A nanobody on an IS110 transposase, variant by variant

The target is an IS110 family transposase from Eubacteriales, a member of a family of enzymes that move pieces of DNA from place to place; the sequence here may be only one domain of it. The binder is a nanobody, a single antibody domain that reaches its target mostly through three loops, CDR1, CDR2 and CDR3. Both chains are numbered sequentially from their first residue, so the nanobody positions do not follow an antibody numbering scheme.

Target sequence: MIKENFIYVGIDLHKETHTAVMIDCYNQKLGEITFPNRPADFPKLVTKVKKCNTDGKEVVYGLENAYGYGRALAVWLIDKGYLVKDVNTAISHRQAKHRGAMYRKSDSDDVEAIALATLNMLDKLPNACPNDAY
Starting nanobody: QVQLVETGGGLVQAGGSLRLSCATSGFDVDDQRVGWYRQAPGKERELVASIRISGSTNYADSVKGRFTISRDNAKNTISLEMNSLKPDDTAVYYCNIIYYGLIRPGNWGQGTQVTVSS

Folding the sequences together gives this model.
């Protein structure tokens, strides 16, 4: 099954920082990282993913909101040749703003859902195309 | 910013050897599944050799035992050692990152011509 060839990196994208969670095909957590939304800090994500990828599997990045706050990260990842999926259609209900702006159960719950959506819907998710907006 | 430049092709007699090289920029070759494709006139581009992030390699049946893929992250290169060449190996050879899925975005290099005479 193709899903066993990958680790899945779900990324929850915010104005000032991004949070990423890495899972395997069995939804086992491999690690997490929070890093600033600045291009100079984006390599920290890749370094952490390499460290968590002990089996040398291919990597899929699942980004929610790749056309908003995550556009710079999405473009940077794509320019580096990484596989980036747009998870907006799978996760839009989790962005329900009626649940309160400052408190969610936790940011890790949101990012874990994005990673899980990337795993479960790998064959159905579109590639992120942030440059098409130009 | 992925860029790929293939070199090392040429004219060689059947049974001969060539070593192809792929100069890469914009990514680390250890961070991607990478491979060599070939395209003969009038045919579709086909994958002939690949190397996974883990270092595990795969080969098309038509080249298994004759071709060897390798990578060197310090030099940003992907190489293809080709031995016991046959006329059927005549093609333009390309290196690239290997993506899963139907859409294959990204840049192809110009390729390098390998011609094997009988």
């Amino acid at each position: 099954m193709i899903k066993e060839n990958f680790i899945y990196v779900g990324i929850d994208l915010h104005k000032e920082t991004h949070t990423a969670v890495m899972i395997d095909c069995y939804n086992q957590k491999l690690g997490e990282i929070t890093f600033p939304n600045r291009p100079a800090d984006f390599p920290k994500l890749v370094t952490k993913v390499k460290k968590c990828n002990t089996d040398g599997k291919e990597v899929v990045y699942g980004l929610e909101n790749a056309y908003g706050y995550g556009r710079a990260l999405a473009v940077w990842l794509i320019d580096k040749g990484y596989l980036v999926k747009d998870v907006n259609t799978a996760i839009s209900h989790r962005q329900a703003k009626h649940r309160g702006a400052m408190y969610r159960k936790s940011d890790s719950d949101d990012v874990e859902a994005i990673a899980l959506a990337t795993l479960n819907m790998l064959d159905k998710l579109p590639n992120a195309c942030p440059n098409d907006a130009y | 910013q992925v860029q790929l430049v293939e070199t090392g092709g040429g004219l060689v007699q059947a049974g001969g050897s060539l070593r192809l090289s792929c100069a890469t920029s914009g990514f680390d070759v250890d961070d991607q599944r990478v491979g060599w494709y070939r395209q003969a006139p009038g045919k579709e581009r086909e994958l002939v050799a690949s190397i996974r992030i883990s270092g595990s390699t795969n080969y098309a049946d038509s080249v298994k035992g004759r071709f060897t893929i390798s990578r060197d992250n310090a030099k940003n290169t992907i190489s293809l050692e080709m031995n016991s060449l046959k006329p059927d190996d005549t093609a333009v050879y390309y290196c690239n990152i290997i993506y899963y899925g139907l859409i294959r975005p990204g840049n192809w290099g110009q390729g390098t011509q390998v011609t094997v005479s009988s």

The site is a mixed surface. It offers charged residues (target K50, E58, D79 and K80), a flexible stretch at G81 and Y82, a loop around G56, and a greasy patch at I2 and F6. In the starting design, CDR1 places binder D28 and D31 against K50 and Q32 against G81 and Y82. CDR2 pairs binder R52 with E58 and rests I53 on G56 and E58. CDR3 brings Y99 to G81 and Y100 to the greasy patch. The structures are computer models, and the binding outcomes are likewise calculated from predicted interfaces; nothing here has been measured.

Each variant is compared with the template, meaning the best design so far. The starting nanobody is the first template.

What happens in CDR2 with I53→P and S54→N together?
Prediction: the variant ranks far lower, and the template stays. In the template, I53 rests on target G56 and E58, while S54 shares a backbone hydrogen bond with G56. The variant's modelled placement is too uncertain to show what replaces these contacts. Proline's rigidity may disturb the loop, but the pair cannot be separated here.

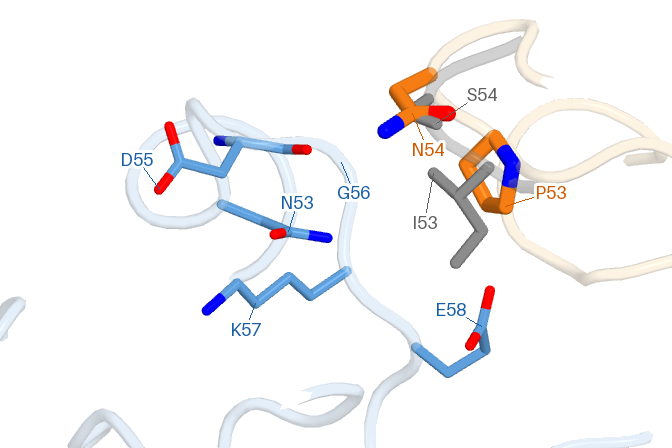
I53→P and S54→N beside target N53, D55, G56, K57 and E58, with the old side chains gray, the new ones orange and the target's residues blue. Each close-up shows one of several predicted models, with close polar atoms joined by dashes; a bond that most other predictions lack is treated as absent in the text.

What if I53→R in CDR2 is joined by Y100→I in CDR3?
Prediction: computed binding goes down by a large margin, so the template is unchanged. I53 touches G56 and E58, and Y100 lies on target I2 and F6. The new side chains have no reliable modelled position. Isoleucine at 100 is still greasy but lacks the aromatic ring; which substitution does the harm is unknown.

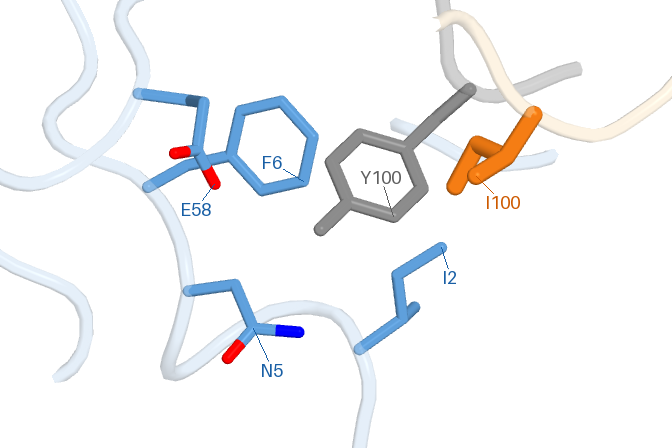
Y100→I near target I2, N5, F6 and E58.

Can CDR1 take F27→Y with D28→E?
Prediction: this pair is strongly damaging, and the template stays. F27 only grazes target K80, whereas D28 forms a salt bridge with K50. Glutamate keeps the negative charge on a longer side chain, so charge alone does not secure a good result. With no dependable pose, the contacts do not say more.

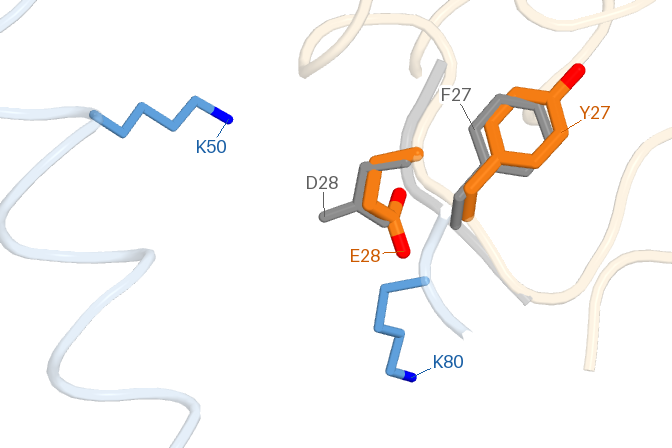
F27→Y and D28→E near target K50 and K80.

What if two charges become greasy, through D28→I and R52→I?
Prediction: the variant is far inferior by the score and is not carried forward. D28 pairs with target K50 and R52 with E58, each a salt bridge between opposite charges. Isoleucine can form neither, which probably contributes to the drop, though the variant's own pose is unclear.

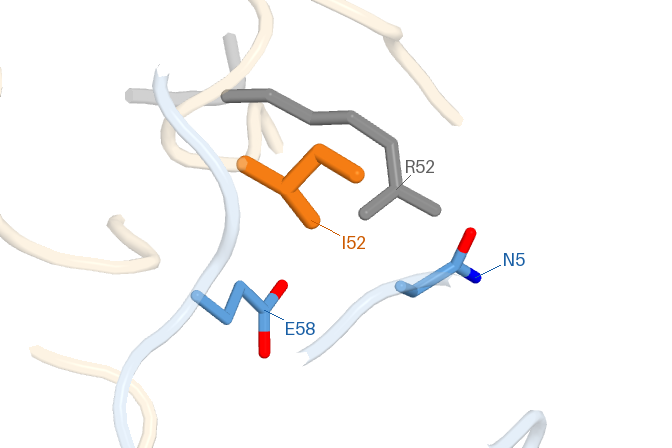
R52→I near target N5 and E58.

Does I103→P matter, late in CDR3?
Prediction: it ranks lower, and the template holds. I103 has no steady contact with the target, so no lost contact explains the result. Proline's stiffness may affect the loop itself, but the model does not place this variant confidently enough to check.

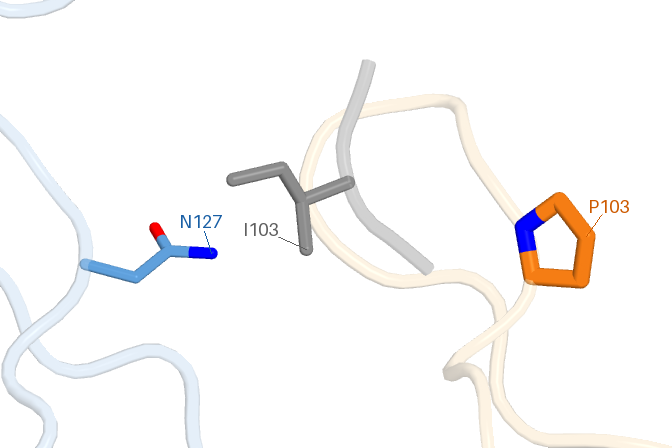
I103→P near target N127.

What does I53→T do on its own?
Prediction: computed binding falls far below the template's, which remains in place. I53 covers target G56 and E58. Threonine is smaller and more polar, so it probably offers less greasy surface there. This time no second substitution shares the blame, although the contacts of the new side chain cannot be trusted.

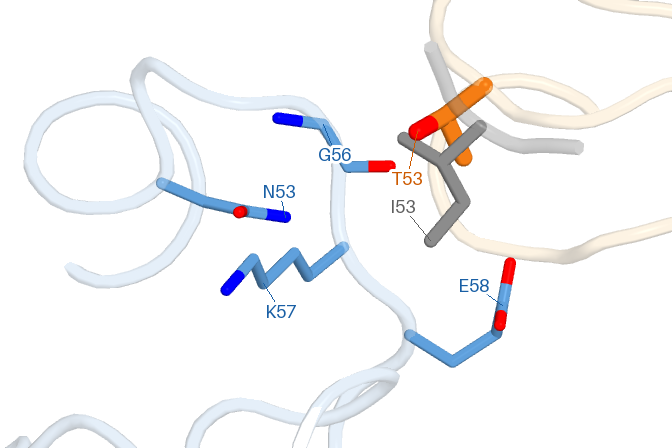
I53→T near target N53, G56, K57 and E58.

How does CDR3 respond to I98→V with R104→Y?
Prediction: the variant is superior by the score and becomes the new template. Neither old side chain has a steady target contact. Now Y104 lies against target G81, and V98 comes lightly near E58. Y99 reaches the backbone of L83, and the backbone of Y100 bonds to E58. The D28 salt bridge with K50 disappears, so the gain comes with a cost. Tyrosine's broad ring may suit the glycine surface, but the pair shares the credit.

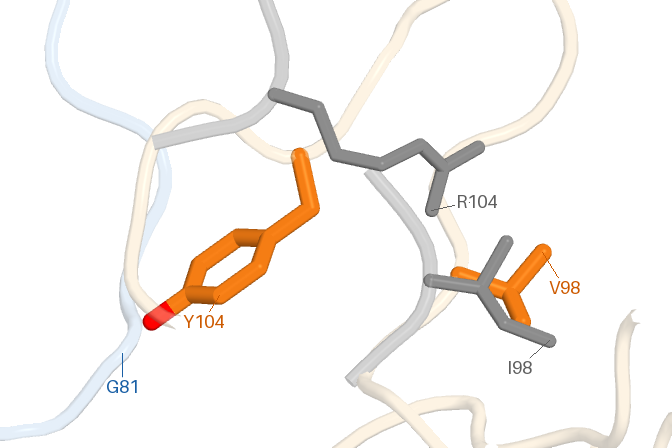
I98→V and R104→Y near target G81.

What about Q32→K in CDR1 with S54→N in CDR2?
Prediction: the pair is advantageous, and this variant becomes the template. Q32 bonded to the backbone of target G81 and touched Y82. K32 bonds instead to the backbone of K80 and lies against both G81 and Y82. Position 54 keeps the same light touch on D55 and G56. Lysine's longer side chain may help it span this stretch, though the contacts cannot rule out a contribution from N54.

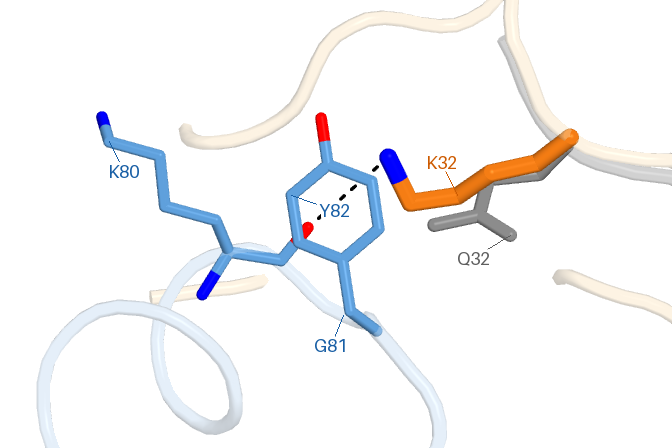
Q32→K near target K80, G81 and Y82.

Is F27→Y acceptable when D28 is left alone?
Prediction: it ranks lower than the template, which stays. Both F27 and Y27 lie against target K80, so the local contact survives. Elsewhere, R33 loses its contacts with E58, including a salt bridge, and Y99 loses a bond to the backbone of G81. Tyrosine's added hydroxyl makes the position more polar, which may be unwelcome here.

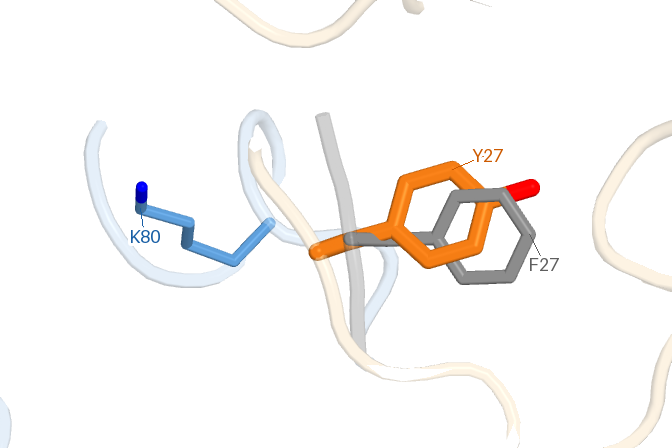
F27→Y near target K80.

Can K32→L replace lysine with a greasy side chain?
Prediction: the substitution is severely damaging, and the template is kept. K32 bonds to the backbone of target K80 while covering G81 and Y82. Leucine can still offer greasy contact but cannot make a side-chain hydrogen bond, a likely part of the loss. Its modelled placement is not reliable.

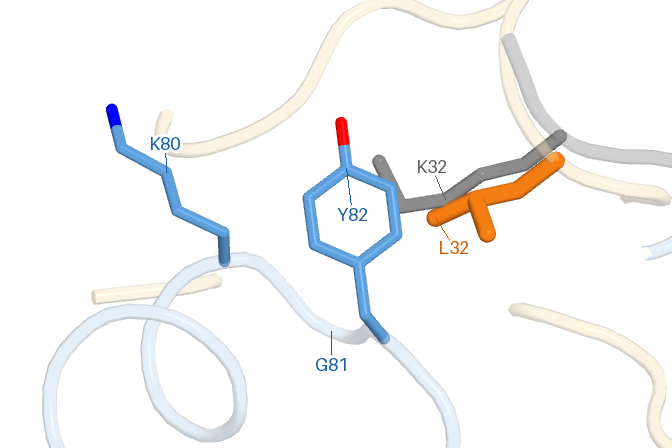
K32→L near target K80, G81 and Y82.

What if N54→K comes with Y99→E?
Prediction: the variant is far inferior by the score, so the template does not move. K54 actually gains firmer contact with target D55 and G56. E99 still touches L83 but loses the side-chain bonds to the backbones of G81 and L83. R33 also loses its salt bridge with E58. A charged side chain probably suits the greasy side of L83 poorly, but the two substitutions remain entangled.

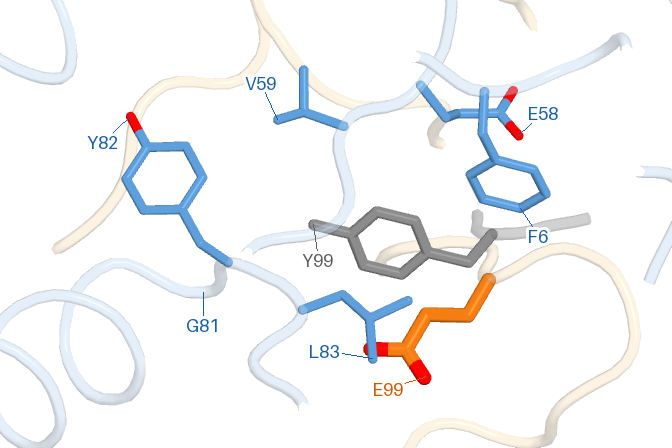
Y99→E near target F6, E58, V59, G81, Y82 and L83.

And R33→N with Y99→W?
Prediction: computed binding drops heavily, and the template remains. N33 keeps a hydrogen bond to target E58 but, being uncharged, cannot keep the salt bridge. W99 covers Y82 and L83, yet the bonds to the backbones of G81 and L83 are gone. Aromatic bulk at 99 does not rescue this pair, whose effects cannot be divided.

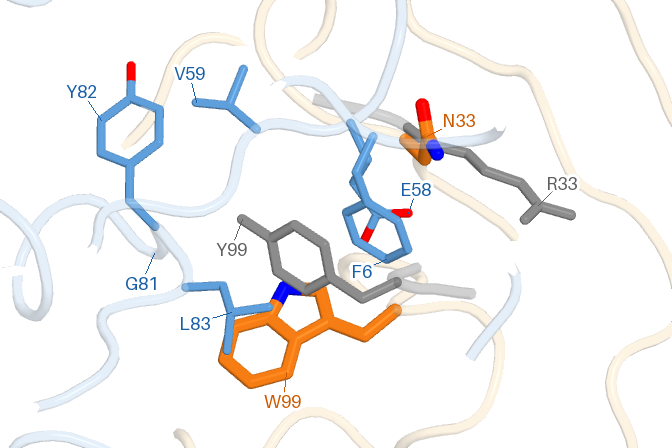
R33→N and Y99→W near target F6, E58, V59, G81, Y82 and L83.

Does P105→E, near the end of CDR3, change much?
Prediction: it is tolerated, ranking about level with the template, which is kept. P105 lightly touches target N127, and E105 has no steady contact. Several CDR3 contacts vanish, including Y104 against G81, while N54 gains a backbone bond with G56. The contacts alone do not explain why the ranking holds.

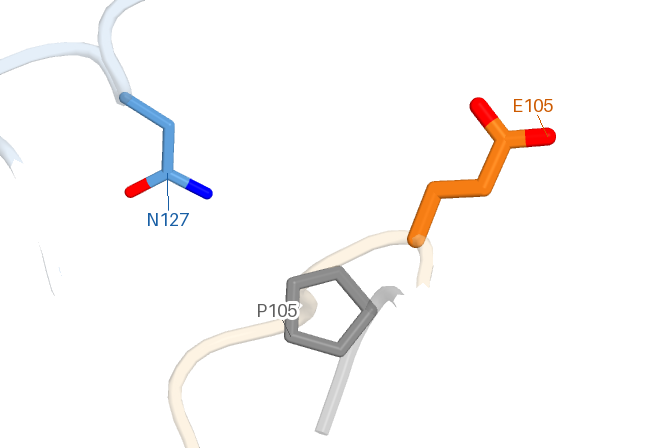
P105→E near target N127.

What if Y100→G removes a whole side chain?
Prediction: the variant ranks higher and becomes the template. Y100 lay on target I2, N5 and F6, and all of that contact goes. The bond from the backbone at 100 to E58 remains. Y99 now touches F6 and Y82, and L102 reaches I2. Losing the bulky ring may make room for these neighbors.

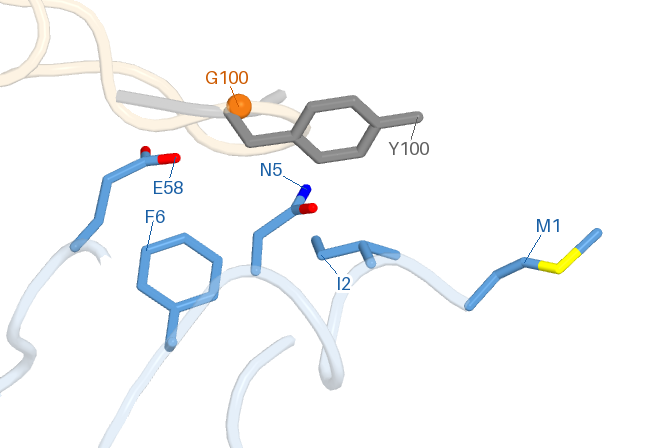
Y100→G near target M1, I2, N5, F6 and E58.

What follows from K32→Q and Y104→R together?
Prediction: this is a large step down, and the template stays. Q32 touches only target Y82, without the bond to the K80 backbone or the contact with G81. R104 finds no steady partner where Y104 lay against G81. Both positions lose contact, so either or both could matter.

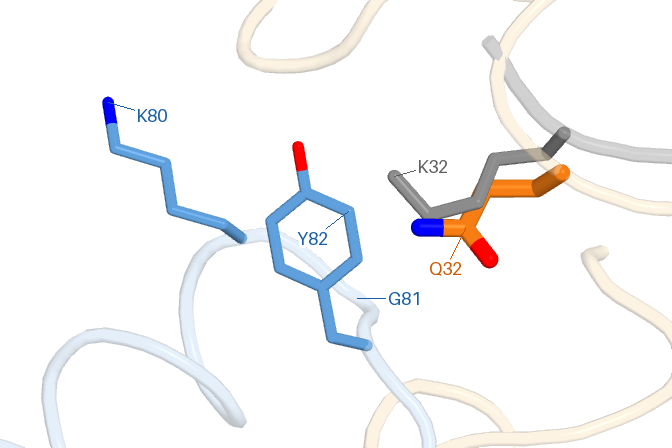
K32→Q near target K80, G81 and Y82.

How about F27→K in CDR1 with I103→Y in CDR3?
Prediction: the pair is inferior by the score and is set aside. The whole binder shifts in the model. F27 had grazed target K80, and I103 had grazed L83 and N127; their replacements hold nothing steadily. R33 also loses E58. A lysine near K80 puts like charges in the same area, which may contribute.

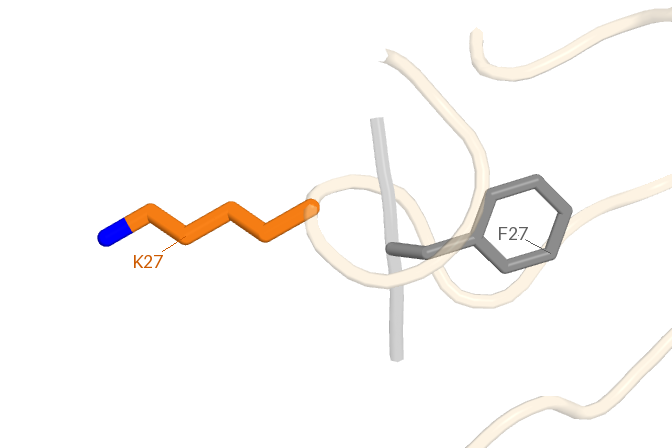
F27→K with the old binder laid onto the new pose, where no target residue is close enough to be drawn.

Can R33→K keep its charge while Y104→L turns greasy?
Prediction: the variant ranks far lower, leaving the template in place. K33 keeps both the contact and the salt bridge with target E58. L104 leaves G81 for a light touch on L83 and N127, and Y99 gives up F6 and Y82. Leucine lacks tyrosine's aromatic ring, a possible factor, but the retained salt bridge does not prove K33 harmless.

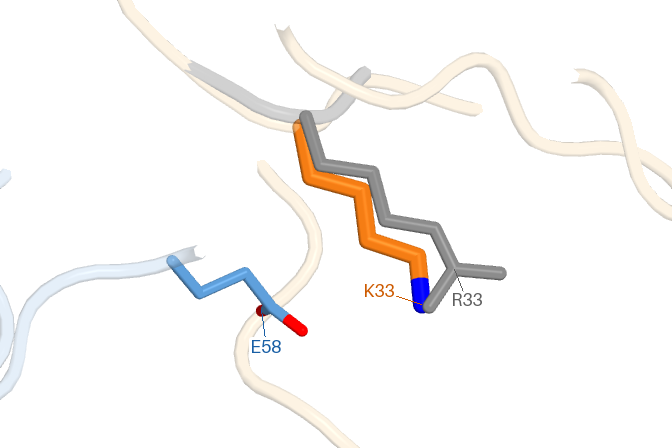
R33→K near target E58.

What if V98→E is paired with I103→V?
Prediction: computed binding goes down, and the template is retained. E98 remains lightly beside target E58, where two negative charges probably repel. V103 loses the slight contact I103 had with L83 and N127. Y99 also loses F6 and Y82. New salt bridges from D28 and D30 to K50 do not make up the difference.

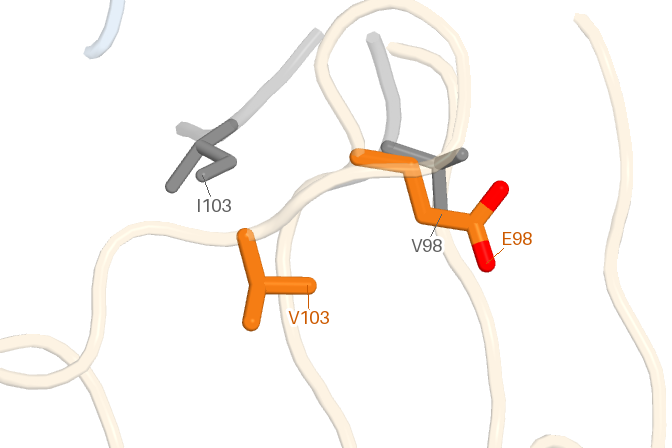
V98→E and I103→V, with no target residue close enough to be drawn.

The best design is therefore the Y100→G variant, which also carries Q32→K, S54→N, I98→V and R104→Y. It is predicted to be far superior to the starting nanobody.

Final nanobody: QVQLVETGGGLVQAGGSLRLSCATSGFDVDDKRVGWYRQAPGKERELVASIRINGSTNYADSVKGRFTISRDNAKNTISLEMNSLKPDDTAVYYCNIVYGGLIYPGNWGQGTQVTVSS

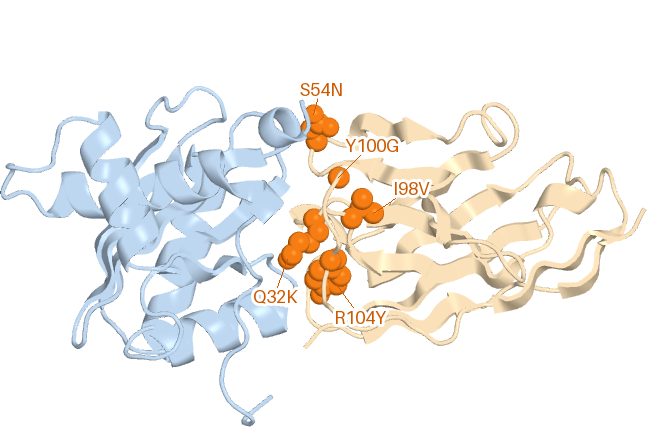
The whole final complex, with the target pale blue, the binder pale orange and the side chains that differ from the start shown as orange spheres.

What does this target want from a binder? The predictions favor a greasy isoleucine at 53 against G56: proline, arginine and threonine all rank far lower, and threonine does so alone. At 32 they favor lysine, long and able to hydrogen-bond, along K80, G81 and Y82. Leucine alone is strongly damaging there, while the evidence against glutamine is shared with a second substitution.

Opposite charges matter too. D31 meets K50, and R33 and R52 meet E58. Arginine looks the safer choice at 33, although both alternatives were tested in pairs, and the lysine version kept its salt bridge yet still ranked far lower. Adding negative charge near E58 looks unwise.

In CDR3, the predictions favor tyrosine at 99, whose side chain combines greasy contact with bonds to the backbones of G81 and L83. They also favor a small glycine at 100, with L102 filling the greasy patch of I2, F6, L83 and L122. Tyrosine at 104 suits G81, though its support comes only from paired substitutions. Phenylalanine at 27 and isoleucine at 103 are best left alone, while 105 seems more forgiving. Above all, avoid giving up the contacts at 32, 53 and 99 for a gain elsewhere: K54 gripped its loop more firmly, and its variant still fell far behind.